Student: What is the target?

Tutor: A bacterial DnaD domain protein, possibly just one domain of it.

Student: Here is its sequence: MSHIFKYISNNLEMIQSPIKVQQLEYILNDFKDNKLDIVTVATDYCKENNKGINYLIKVLENWNKEGVDTKDK

And the starting antibody Fv, numbered sequentially along each chain: VH: EVQLVESGPSLVKPSQTLSLTCSVTGDSITNNAWNWIRKFPGNKLEFMGYIFYDGSTFYKPSLKSRISITRDTSKNQYFLQLNSVTAEDTATYYCARIDVTSLSKLNSFDYWGQGTSVTVSS VL: DIQMTQTTSSLSASLGDGITISCRASQDIYNGLNWYQQKPDGTVKLLIYYASNLHSGVPSRFSGSGSGTDYSLTISNLEQEDIATYFCQQGFDDPATFGGGTKLEIK

A model of the two together, with the target as the first chain:
């Protein structure tokens, strides 16, 4: 978890809301061994498209629903 | 049953600090998130900030220079301090809880206090 | 900040009627929309969370719907205790923001 939040902060934005941190943790707990890889791809996508943390949360929620488990997806 | 009760002065002079207490029963303030919301004359509601179960805080950016939210876990109470008040801070002040135990509930205020009316006037 | 608009500031209806209260967000809020009831005595209660989920203890004659930027609260079979002001609130982006309220009166 700490590596994941460090990547988001370094590449997108510092998450200032504890509730947003909690929301993201709930979403990420459903992913298994690929958490950092998935977050890396999603965060890079958000950065490239000038999207913030709320959009990242949405992307990760959608990917979880679709069963995405590799960064190739 | 979760209950929240606001207390504090009903009249505060301009430039002073507004200080309010929220007393919580039915839940520990070391769970969930504990908020301050105010309602201005004319029915406009404004979220002000919260203290999270771990003691960390979040404040509405426009208030950040004047607001402080603290707690006393031994009394199960949390507090609002709003510095340098003006007549524009006249409002009814509410405490409210966010249930942070599930994803769908995270951003709703599920229990509110009855509110306390505060007038800022000379 | 996301602006929340309730264009109808007051409604008048008869007991037993159904009514719909509208709420519009200035951008997509992805169902992060909640509804509250404030009674004349000042008591505030959560009715609906995440657009359509009924909060515990709320009568089933209340329902929420909508998506994107457009959301609605429906009250069927109006009762005397439904005299209140109803507020929408978005919980998608910080800070939380509220609609201006819709006051319901019963003839």
């Amino acid at each position: 978890m700490s590596h994941i939040f460090k990547y988001i902060s370094n590449n997108l934005e510092m998450i200032q809301s504890p509730i947003k941190v909690q929301q993201l943790e709930y979403i990420l707990n459903d992913f298994k061994d690929n958490k950092l890889d998935i977050v890396t791809v999603a965060t890079d996508y958000c950065k490239e498209n000038n999207k913030g943390i709320n959009y990242l949360i949405k992307v990760l929620e959608n990917w979880n629903k679709e069963g995405v488990d590799t960064k190739d997806k | 049953e979760v209950q929240l009760v606001e207390s504090g002065p009903s009249l505060v002079k301009p430039s002073q600090t507004l200080s309010l207490t929220c007393s919580v029963t039915g839940d520990s303030i070391t769970n969930n998130a504990w908020n301050w919301i105010r309602k201005f004359p004319g029915n406009k509601l404004e979220f002000m900030g919260y203290i999270f179960y771990d003691g960390s805080t979040f404040y509405k950016p426009s208030l950040k220079s004047r607001i402080s939210i603290t707690r006393d876990t031994s009394k199960n109470q949390y507090f609002l301090q709003l510095n340098s008040v003006t007549a524009e801070d006249t409002a009814t002040y509410y405490c409210a809880r966010i249930d942070v135990t599930s994803l769908s509930k995270l951003n709703s205020f599920d229990y509110w206090g009855q509110g306390t009316s505060v007038t800022v006037s000379s | 900040d996301i602006q929340m608009t309730q264009t109808t500031s007051s409604l008048s209806a008869s007991l037993g009627d159904g009514i719909t209260i509208s709420c519009r967000a200035s951008q997509d809020i992805y169902n992060g929309l909640n509804w509250y009831q404030q009674k004349p005595d000042g008591t505030v209660k959560l009715l609906i969370y995440y657009a359509s989920n009924l909060h515990s203890g709320v009568p089933s004659r209340f329902s929420g719907s909508g998506s994107g930027t457009d959301y609605s609260l429906t009250i069927s079979n109006l009762e005397q205790e439904d005299i209140a002001t109803y507020f929408c609130q978005q919980g998608f982006d910080d800070p939380a923001t509220f609609g201006g309220g819709t006051k319901l009166e019963i003839k």

Where is the site?

Tutor: Mostly on helices, spanning target residues Gln16 to Ile27 and Asn54 to Glu61. All structures and outcomes here are computed predictions about the interface, not measurements.

Student: In CDR-H2, VH Tyr50 and Phe52 rest against target Pro18 and Ile19, and Tyr50 hydrogen-bonds to Ser17 and the Ile19 backbone. Would VH Tyr50Arg/Phe52Leu make the binder better?

Tutor: Probably not; it looks far worse, with no reliable pose. This nonpolar patch may need aromatic cover, though either edit could be responsible.

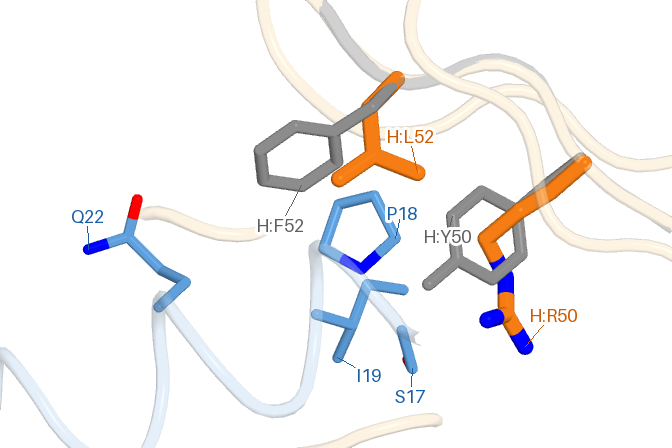
VH Tyr50Arg/Phe52Leu overlaid on the template's pose near target Ser17, Pro18, Ile19 and Gln22, with old side chains gray, new ones orange and target residues blue. Here and below, any dashes link polar atoms that lie close in one sampled model; the description keeps to bonds found in a majority of the models.

Student: VH Ala33 grazes target Ile19, Phe52 covers Pro18 and Ile19, and Thr101's backbone bonds to Tyr26. Is VH Ala33Gly/Phe52Val/Thr101Ile tolerated?

Tutor: No, predicted affinity falls sharply and the placement becomes uncertain. Smaller side chains may leave Ile19 exposed, but no edit is isolated.

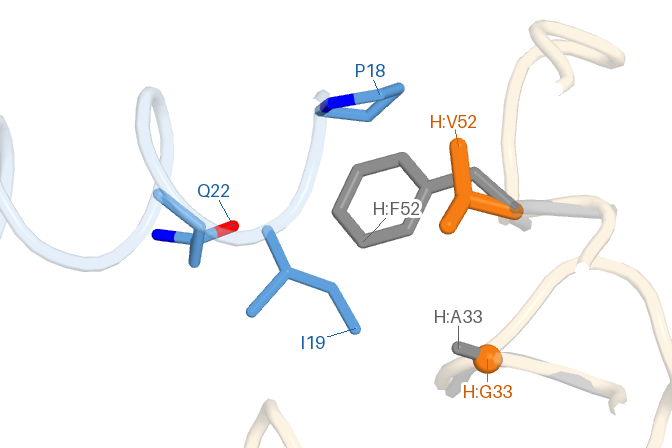
VH Phe52Val and Ala33Gly on the template's pose, beside target Pro18, Ile19 and Gln22.

Student: In CDR-H3, VH Thr101 has that bond to target Tyr26, which Ser102 only brushes. Is predicted binding stronger or weaker with VH Thr101Ser/Ser102Thr?

Tutor: Much weaker, without a dependable pose. The contacts don't explain why such a mild swap costs so much.

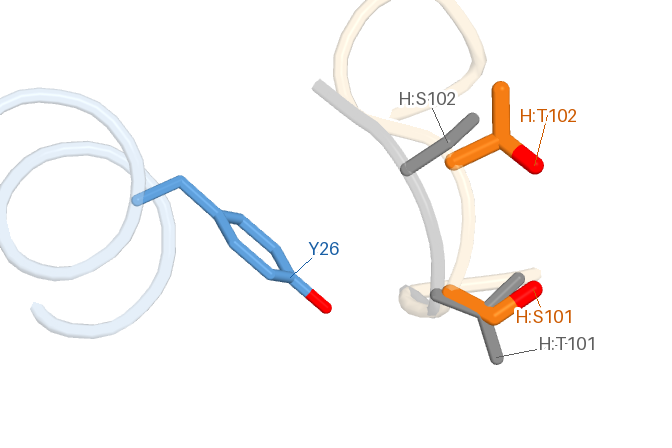
VH Thr101Ser/Ser102Thr on the template's pose, beside target Tyr26.

Student: VH Leu106 nestles among target Ile19, Gln23 and Tyr26. Do you rate VH Leu106Phe positive, negative or null for predicted affinity?

Tutor: Null, most likely. Phenylalanine keeps those neighbours and adds Gln22, while VL Tyr30 reaches target Tyr55. There seems to be room for a ring but no reward, so leucine stays.

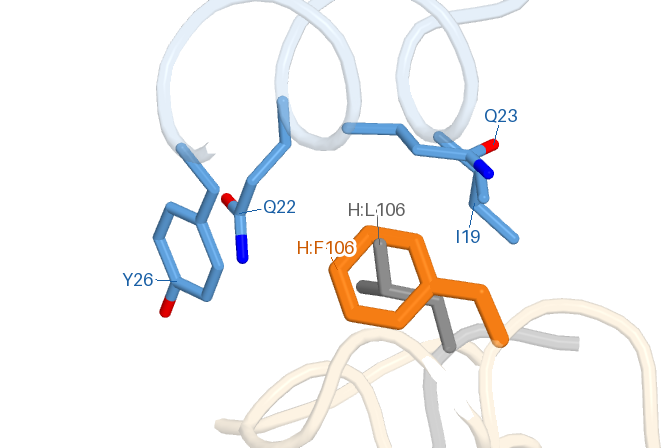
VH Leu106Phe among target Ile19, Gln22, Gln23 and Tyr26.

Student: In CDR-L3, VL Asp93 touches and hydrogen-bonds to target Asn54. Is VL Asp93Leu harmful or helpful?

Tutor: Very harmful, apparently; the model finds no convincing pose. Leucine is similar in size but cannot hydrogen-bond to Asn54 through its side chain, which may be the cause.

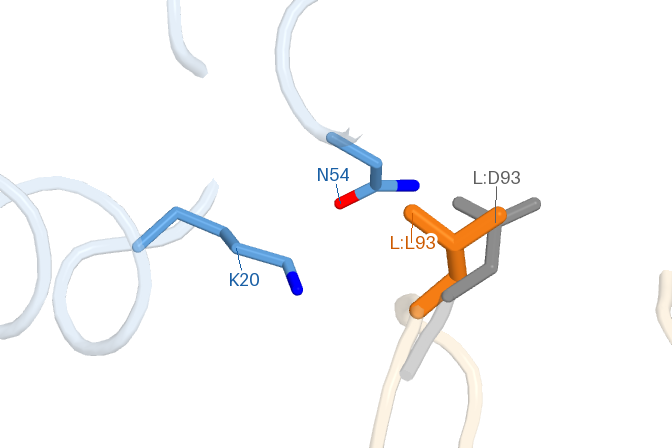
VL Asp93Leu on the template's pose, near target Lys20 and Asn54.

Student: VH Thr57 skims target Gln16 and Pro18, Ser102 skims Tyr26, and Leu106 meets Ile19, Gln23 and Tyr26. Would VH Thr57Gln/Ser102Glu/Leu106Val improve things?

Tutor: Probably not; it looks unchanged, so the template stays. Gln57 grazes Pro18, Glu102 has no steady partner, and Val106 keeps Ile19 and Gln23. VH Val100 gains contact with Ile19 and Gln22, moving its backbone bond from Tyr26 to Gln22. That may offset lost contacts, including VH Leu103 with Ile27 and VL Asp94 with Ser17.

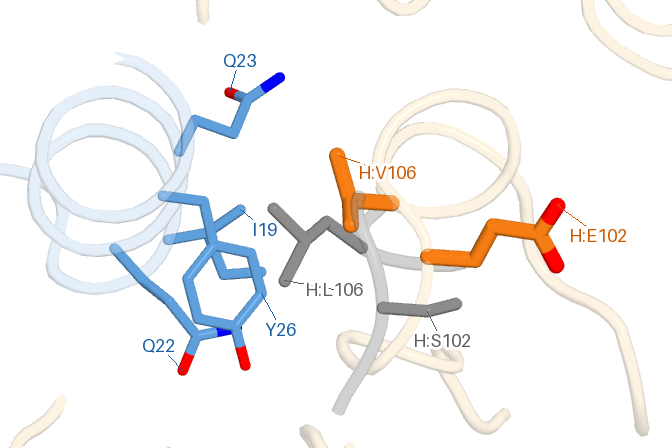
VH Leu106Val and Ser102Glu near target Ile19, Gln22, Gln23 and Tyr26.

Student: In CDR-L1, VL Tyr30 leans on target Lys58, while Gly32 has no steady contact. Is VL Tyr30Gly/Gly32Asp tolerated?

Tutor: Yes, and predicted affinity even improves, making this the template. Asp32 forms a salt bridge with Lys58, Gly30's backbone hydrogen-bonds to it, and VL Phe92 now lies against it. The lysine seems to prefer these polar partners, though the edits share the credit.

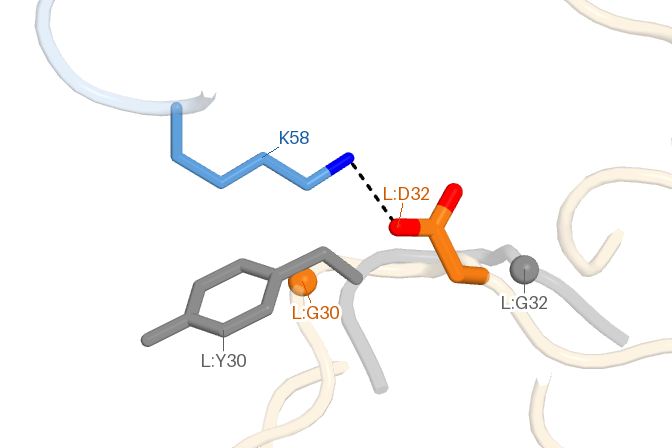
VL Tyr30Gly/Gly32Asp around target Lys58.

Student: VH Ser56 brushes target Pro18, while VL Asp93 and Asp94 hydrogen-bond to Asn54 and Ser17, respectively. Stronger or weaker with VH Ser56Ile and VL Asp93Tyr/Asp94Tyr?

Tutor: Far weaker, the prediction says, with no trustworthy pose. Bulky rings may not fit where short polar side chains bonded, though Ile56 could also contribute.

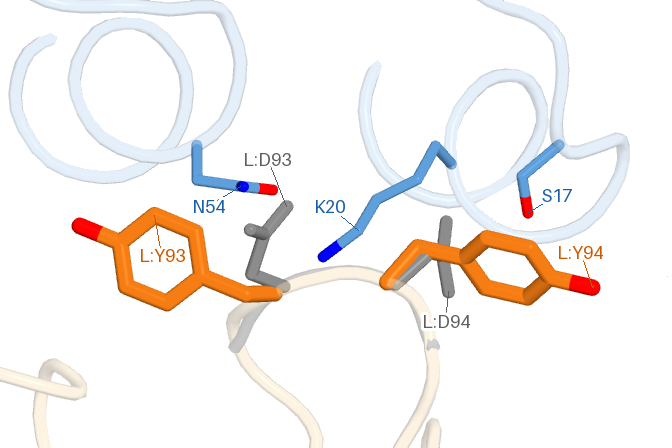
VL Asp93Tyr/Asp94Tyr on the template's pose, near target Ser17, Lys20 and Asn54.

Student: VH Leu106 still meets target Ile19, Gln23 and Tyr26. How does VH Leu106Phe rate on this template?

Tutor: Most likely null, so it is left out. The ring trades Tyr26 for Gln22. VL Gly91 gains a backbone bond to Lys20 while VH Val100 loses its bond to Tyr26, perhaps cancelling out.

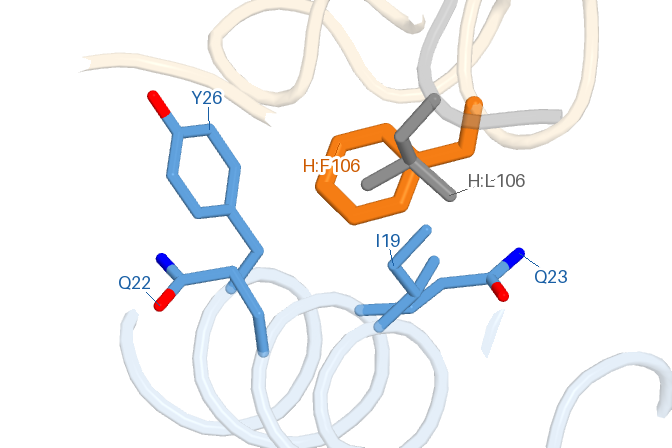
VH Leu106Phe beside target Ile19, Gln22, Gln23 and Tyr26.

Student: VH Phe52 covers target Pro18 and Ile19, VH Thr101 now only grazes Tyr26, and VL Asp93 bonds to Asn54. Do VH Phe52Met/Thr101Asp and VL Asp93Thr together harm or help?

Tutor: They appear to harm. Met52 keeps the ring's partners, and new backbone bonds link Asp101 to Tyr26 and VL Gly91 to Lys20. But Thr93 touches Asn54 without bonding, VL Phe92 loses its backbone bond there, and VH Ala33 and Leu106 leave Ile19. Those losses plausibly dominate.

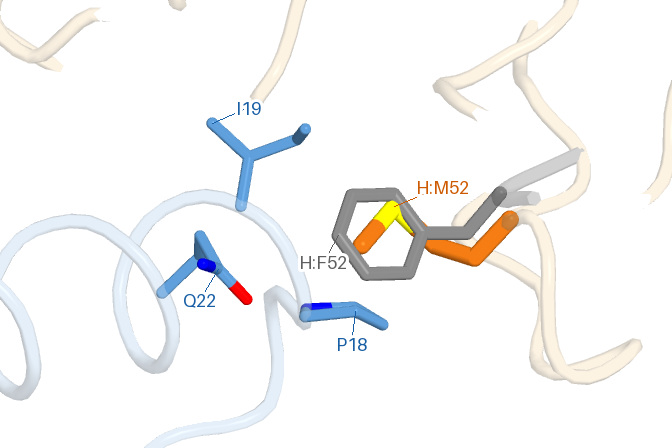
VH Phe52Met beside target Pro18, Ile19 and Gln22.

Student: VL Phe92 lies against target Asn54 and Lys58, its backbone bonding to Lys20 and Asn54. Would VL Phe92His make a better binder?

Tutor: Probably not; it looks much worse, and no pose is convincing. A smaller, more polar ring may sit poorly against the hydrocarbon stem of Lys58.

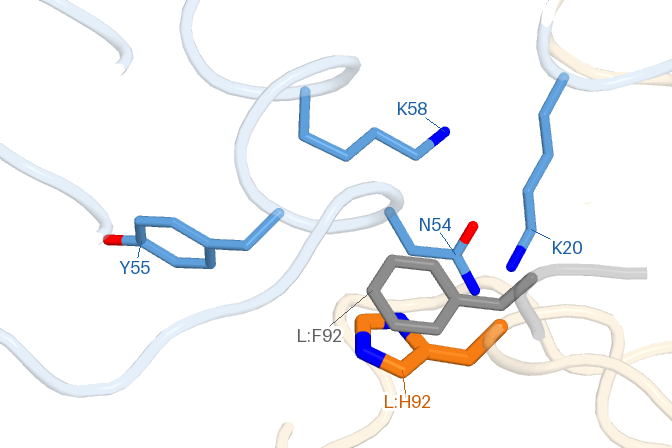
VL Phe92His with target Lys20, Asn54, Tyr55 and Lys58.

Student: In CDR-L2, VL Tyr50 only skims target Lys58 and Glu61. Is VL Tyr50Arg tolerated?

Tutor: Yes, and computed affinity rises, so it joins the template. Arg50 forms a salt bridge with Glu61. It also nears the like-charged Lys58, a cost that VL Asp32 may soften.

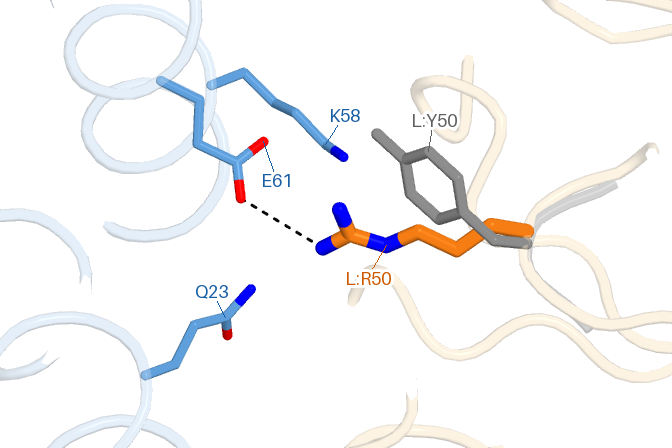
VL Tyr50Arg near target Gln23, Lys58 and Glu61.

Student: VH Tyr53 bonds to target Gln22, VH Leu103 contacts Gln23, Tyr26 and Ile27, and VL Asp93 bonds to Asn54. Stronger or weaker with VH Tyr53Lys/Leu103Asn and VL Asp93Ser?

Tutor: Stronger in the prediction, and all three carry forward. Lys53 and Ser93 preserve their predecessors' hydrogen bonds, though VL Phe92 loses its bond to Asn54. Asn103 gives up Gln23 and Ile27, stays against Tyr26 and hydrogen-bonds to Glu61. That new bond may help, but its share is unknown.

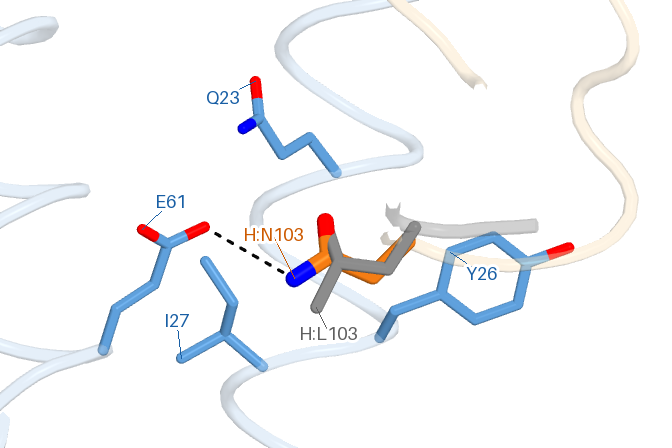
VH Leu103Asn among target Gln23, Tyr26, Ile27 and Glu61.

Student: VH Ala33 sits against target Ile19, and Asn103 engages Tyr26 and Glu61. Positive, negative or null for VH Ala33Lys/Asn103Glu?

Tutor: Strongly negative, most likely, with no settled pose. Lysine could crowd Ile19, or glutamate could repel Glu61, or both.

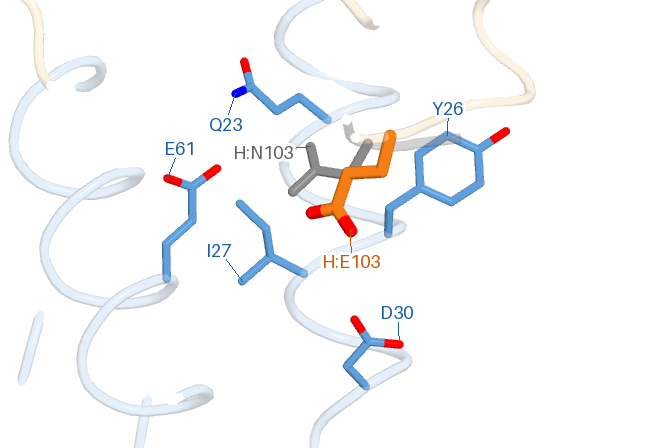
VH Asn103Glu on the template's pose, near target Gln23, Tyr26, Ile27, Asp30 and Glu61.

Student: VL Phe92 contacts target Asn54 and Lys58, with a backbone bond to Lys20, and Ser93 bonds to Asn54. Is VL Phe92Glu/Ser93Glu harmful or helpful?

Tutor: Very harmful, by the prediction. Glu92 keeps the Lys20 bond and gains a salt bridge to Lys58, but leaves Asn54, which Glu93 merely touches. VH Val100 loses Ile19, and VH Asn103 its bond to Glu61. Another salt bridge seemingly cannot repay the lost ring and hydrogen bonds.

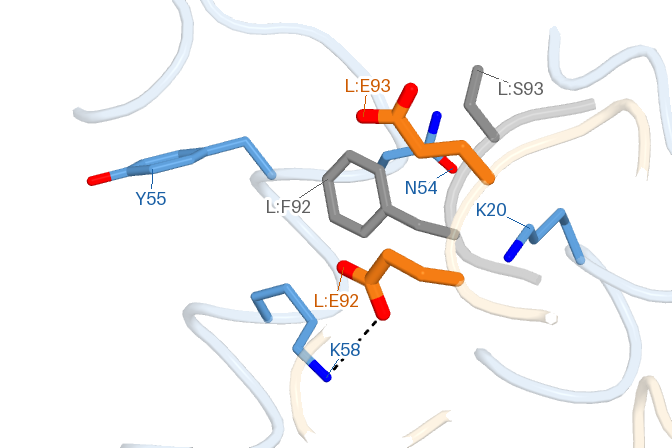
VL Phe92Glu/Ser93Glu near target Lys20, Asn54, Tyr55 and Lys58.

Student: VH Leu106 remains among target Ile19, Gln23 and Tyr26. Would VH Leu106Val alone be an improvement?

Tutor: Probably not; it looks worse. Valine reaches only Gln23. VH Val100 gains Gln22 and VH Asn103 gains Gln23, but Asn103's bond to Glu61 goes. In the earlier, neutral candidate valine still reached Ile19, so its cost seems to depend on its surroundings.

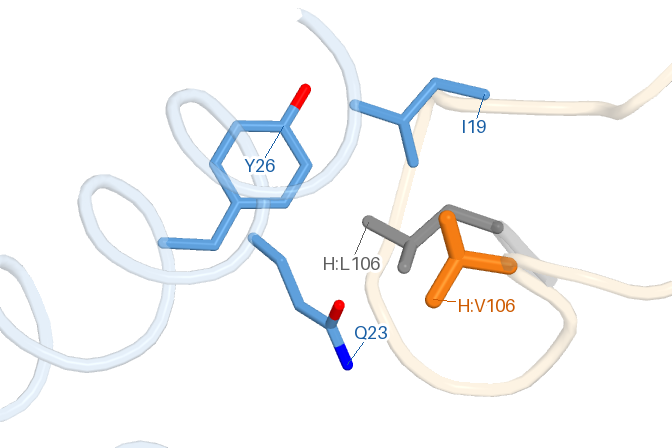
VH Leu106Val beside target Ile19, Gln23 and Tyr26.

Student: Which design is best overall?

Tutor: The one with VH Tyr53Lys/Leu103Asn and VL Tyr30Gly/Gly32Asp/Tyr50Arg/Asp93Ser. It is predicted to be far better than the start, with moderate confidence in its interface: VH: EVQLVESGPSLVKPSQTLSLTCSVTGDSITNNAWNWIRKFPGNKLEFMGYIFKDGSTFYKPSLKSRISITRDTSKNQYFLQLNSVTAEDTATYYCARIDVTSNSKLNSFDYWGQGTSVTVSS VL: DIQMTQTTSSLSASLGDGITISCRASQDIGNDLNWYQQKPDGTVKLLIYRASNLHSGVPSRFSGSGSGTDYSLTISNLEQEDIATYFCQQGFSDPATFGGGTKLEIK

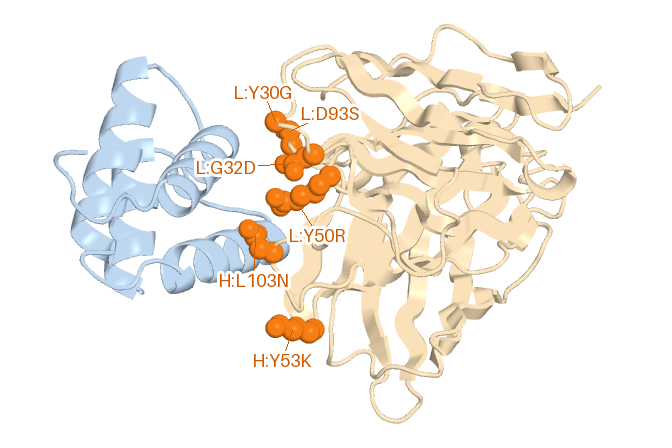
The final complex, target pale blue and binder pale orange, with side chains that differ from the start as orange spheres.

Student: What does this target want from a binder?

Tutor: The predictions favor nonpolar cover for target Pro18 and Ile19: aromatic VH Tyr50 and Phe52, supported by Ala33, Ile98, Val100 and leucine or phenylalanine at 106. They keep the backbones of VH Val100 and Thr101 bonded to target Tyr26.

Around that core they favor matched polar partners. Target Lys58 takes VL Asp32, the Gly30 backbone and the Phe92 ring. Glu61 takes VL Arg50 and VH Asn103, Gln22 a hydrogen bond from VH position 53, and Ser17 one from VL Asp94. Asn54 suits a short hydrogen-bonding residue, serine or aspartate, at VL position 93.

They argue against making VL Phe92 polar or losing position 93's hydrogen bond. Less certainly, since those edits came in groups, avoid replacing VH Tyr50 or Phe52, disturbing VH Thr101, or putting an acid beside target Glu61.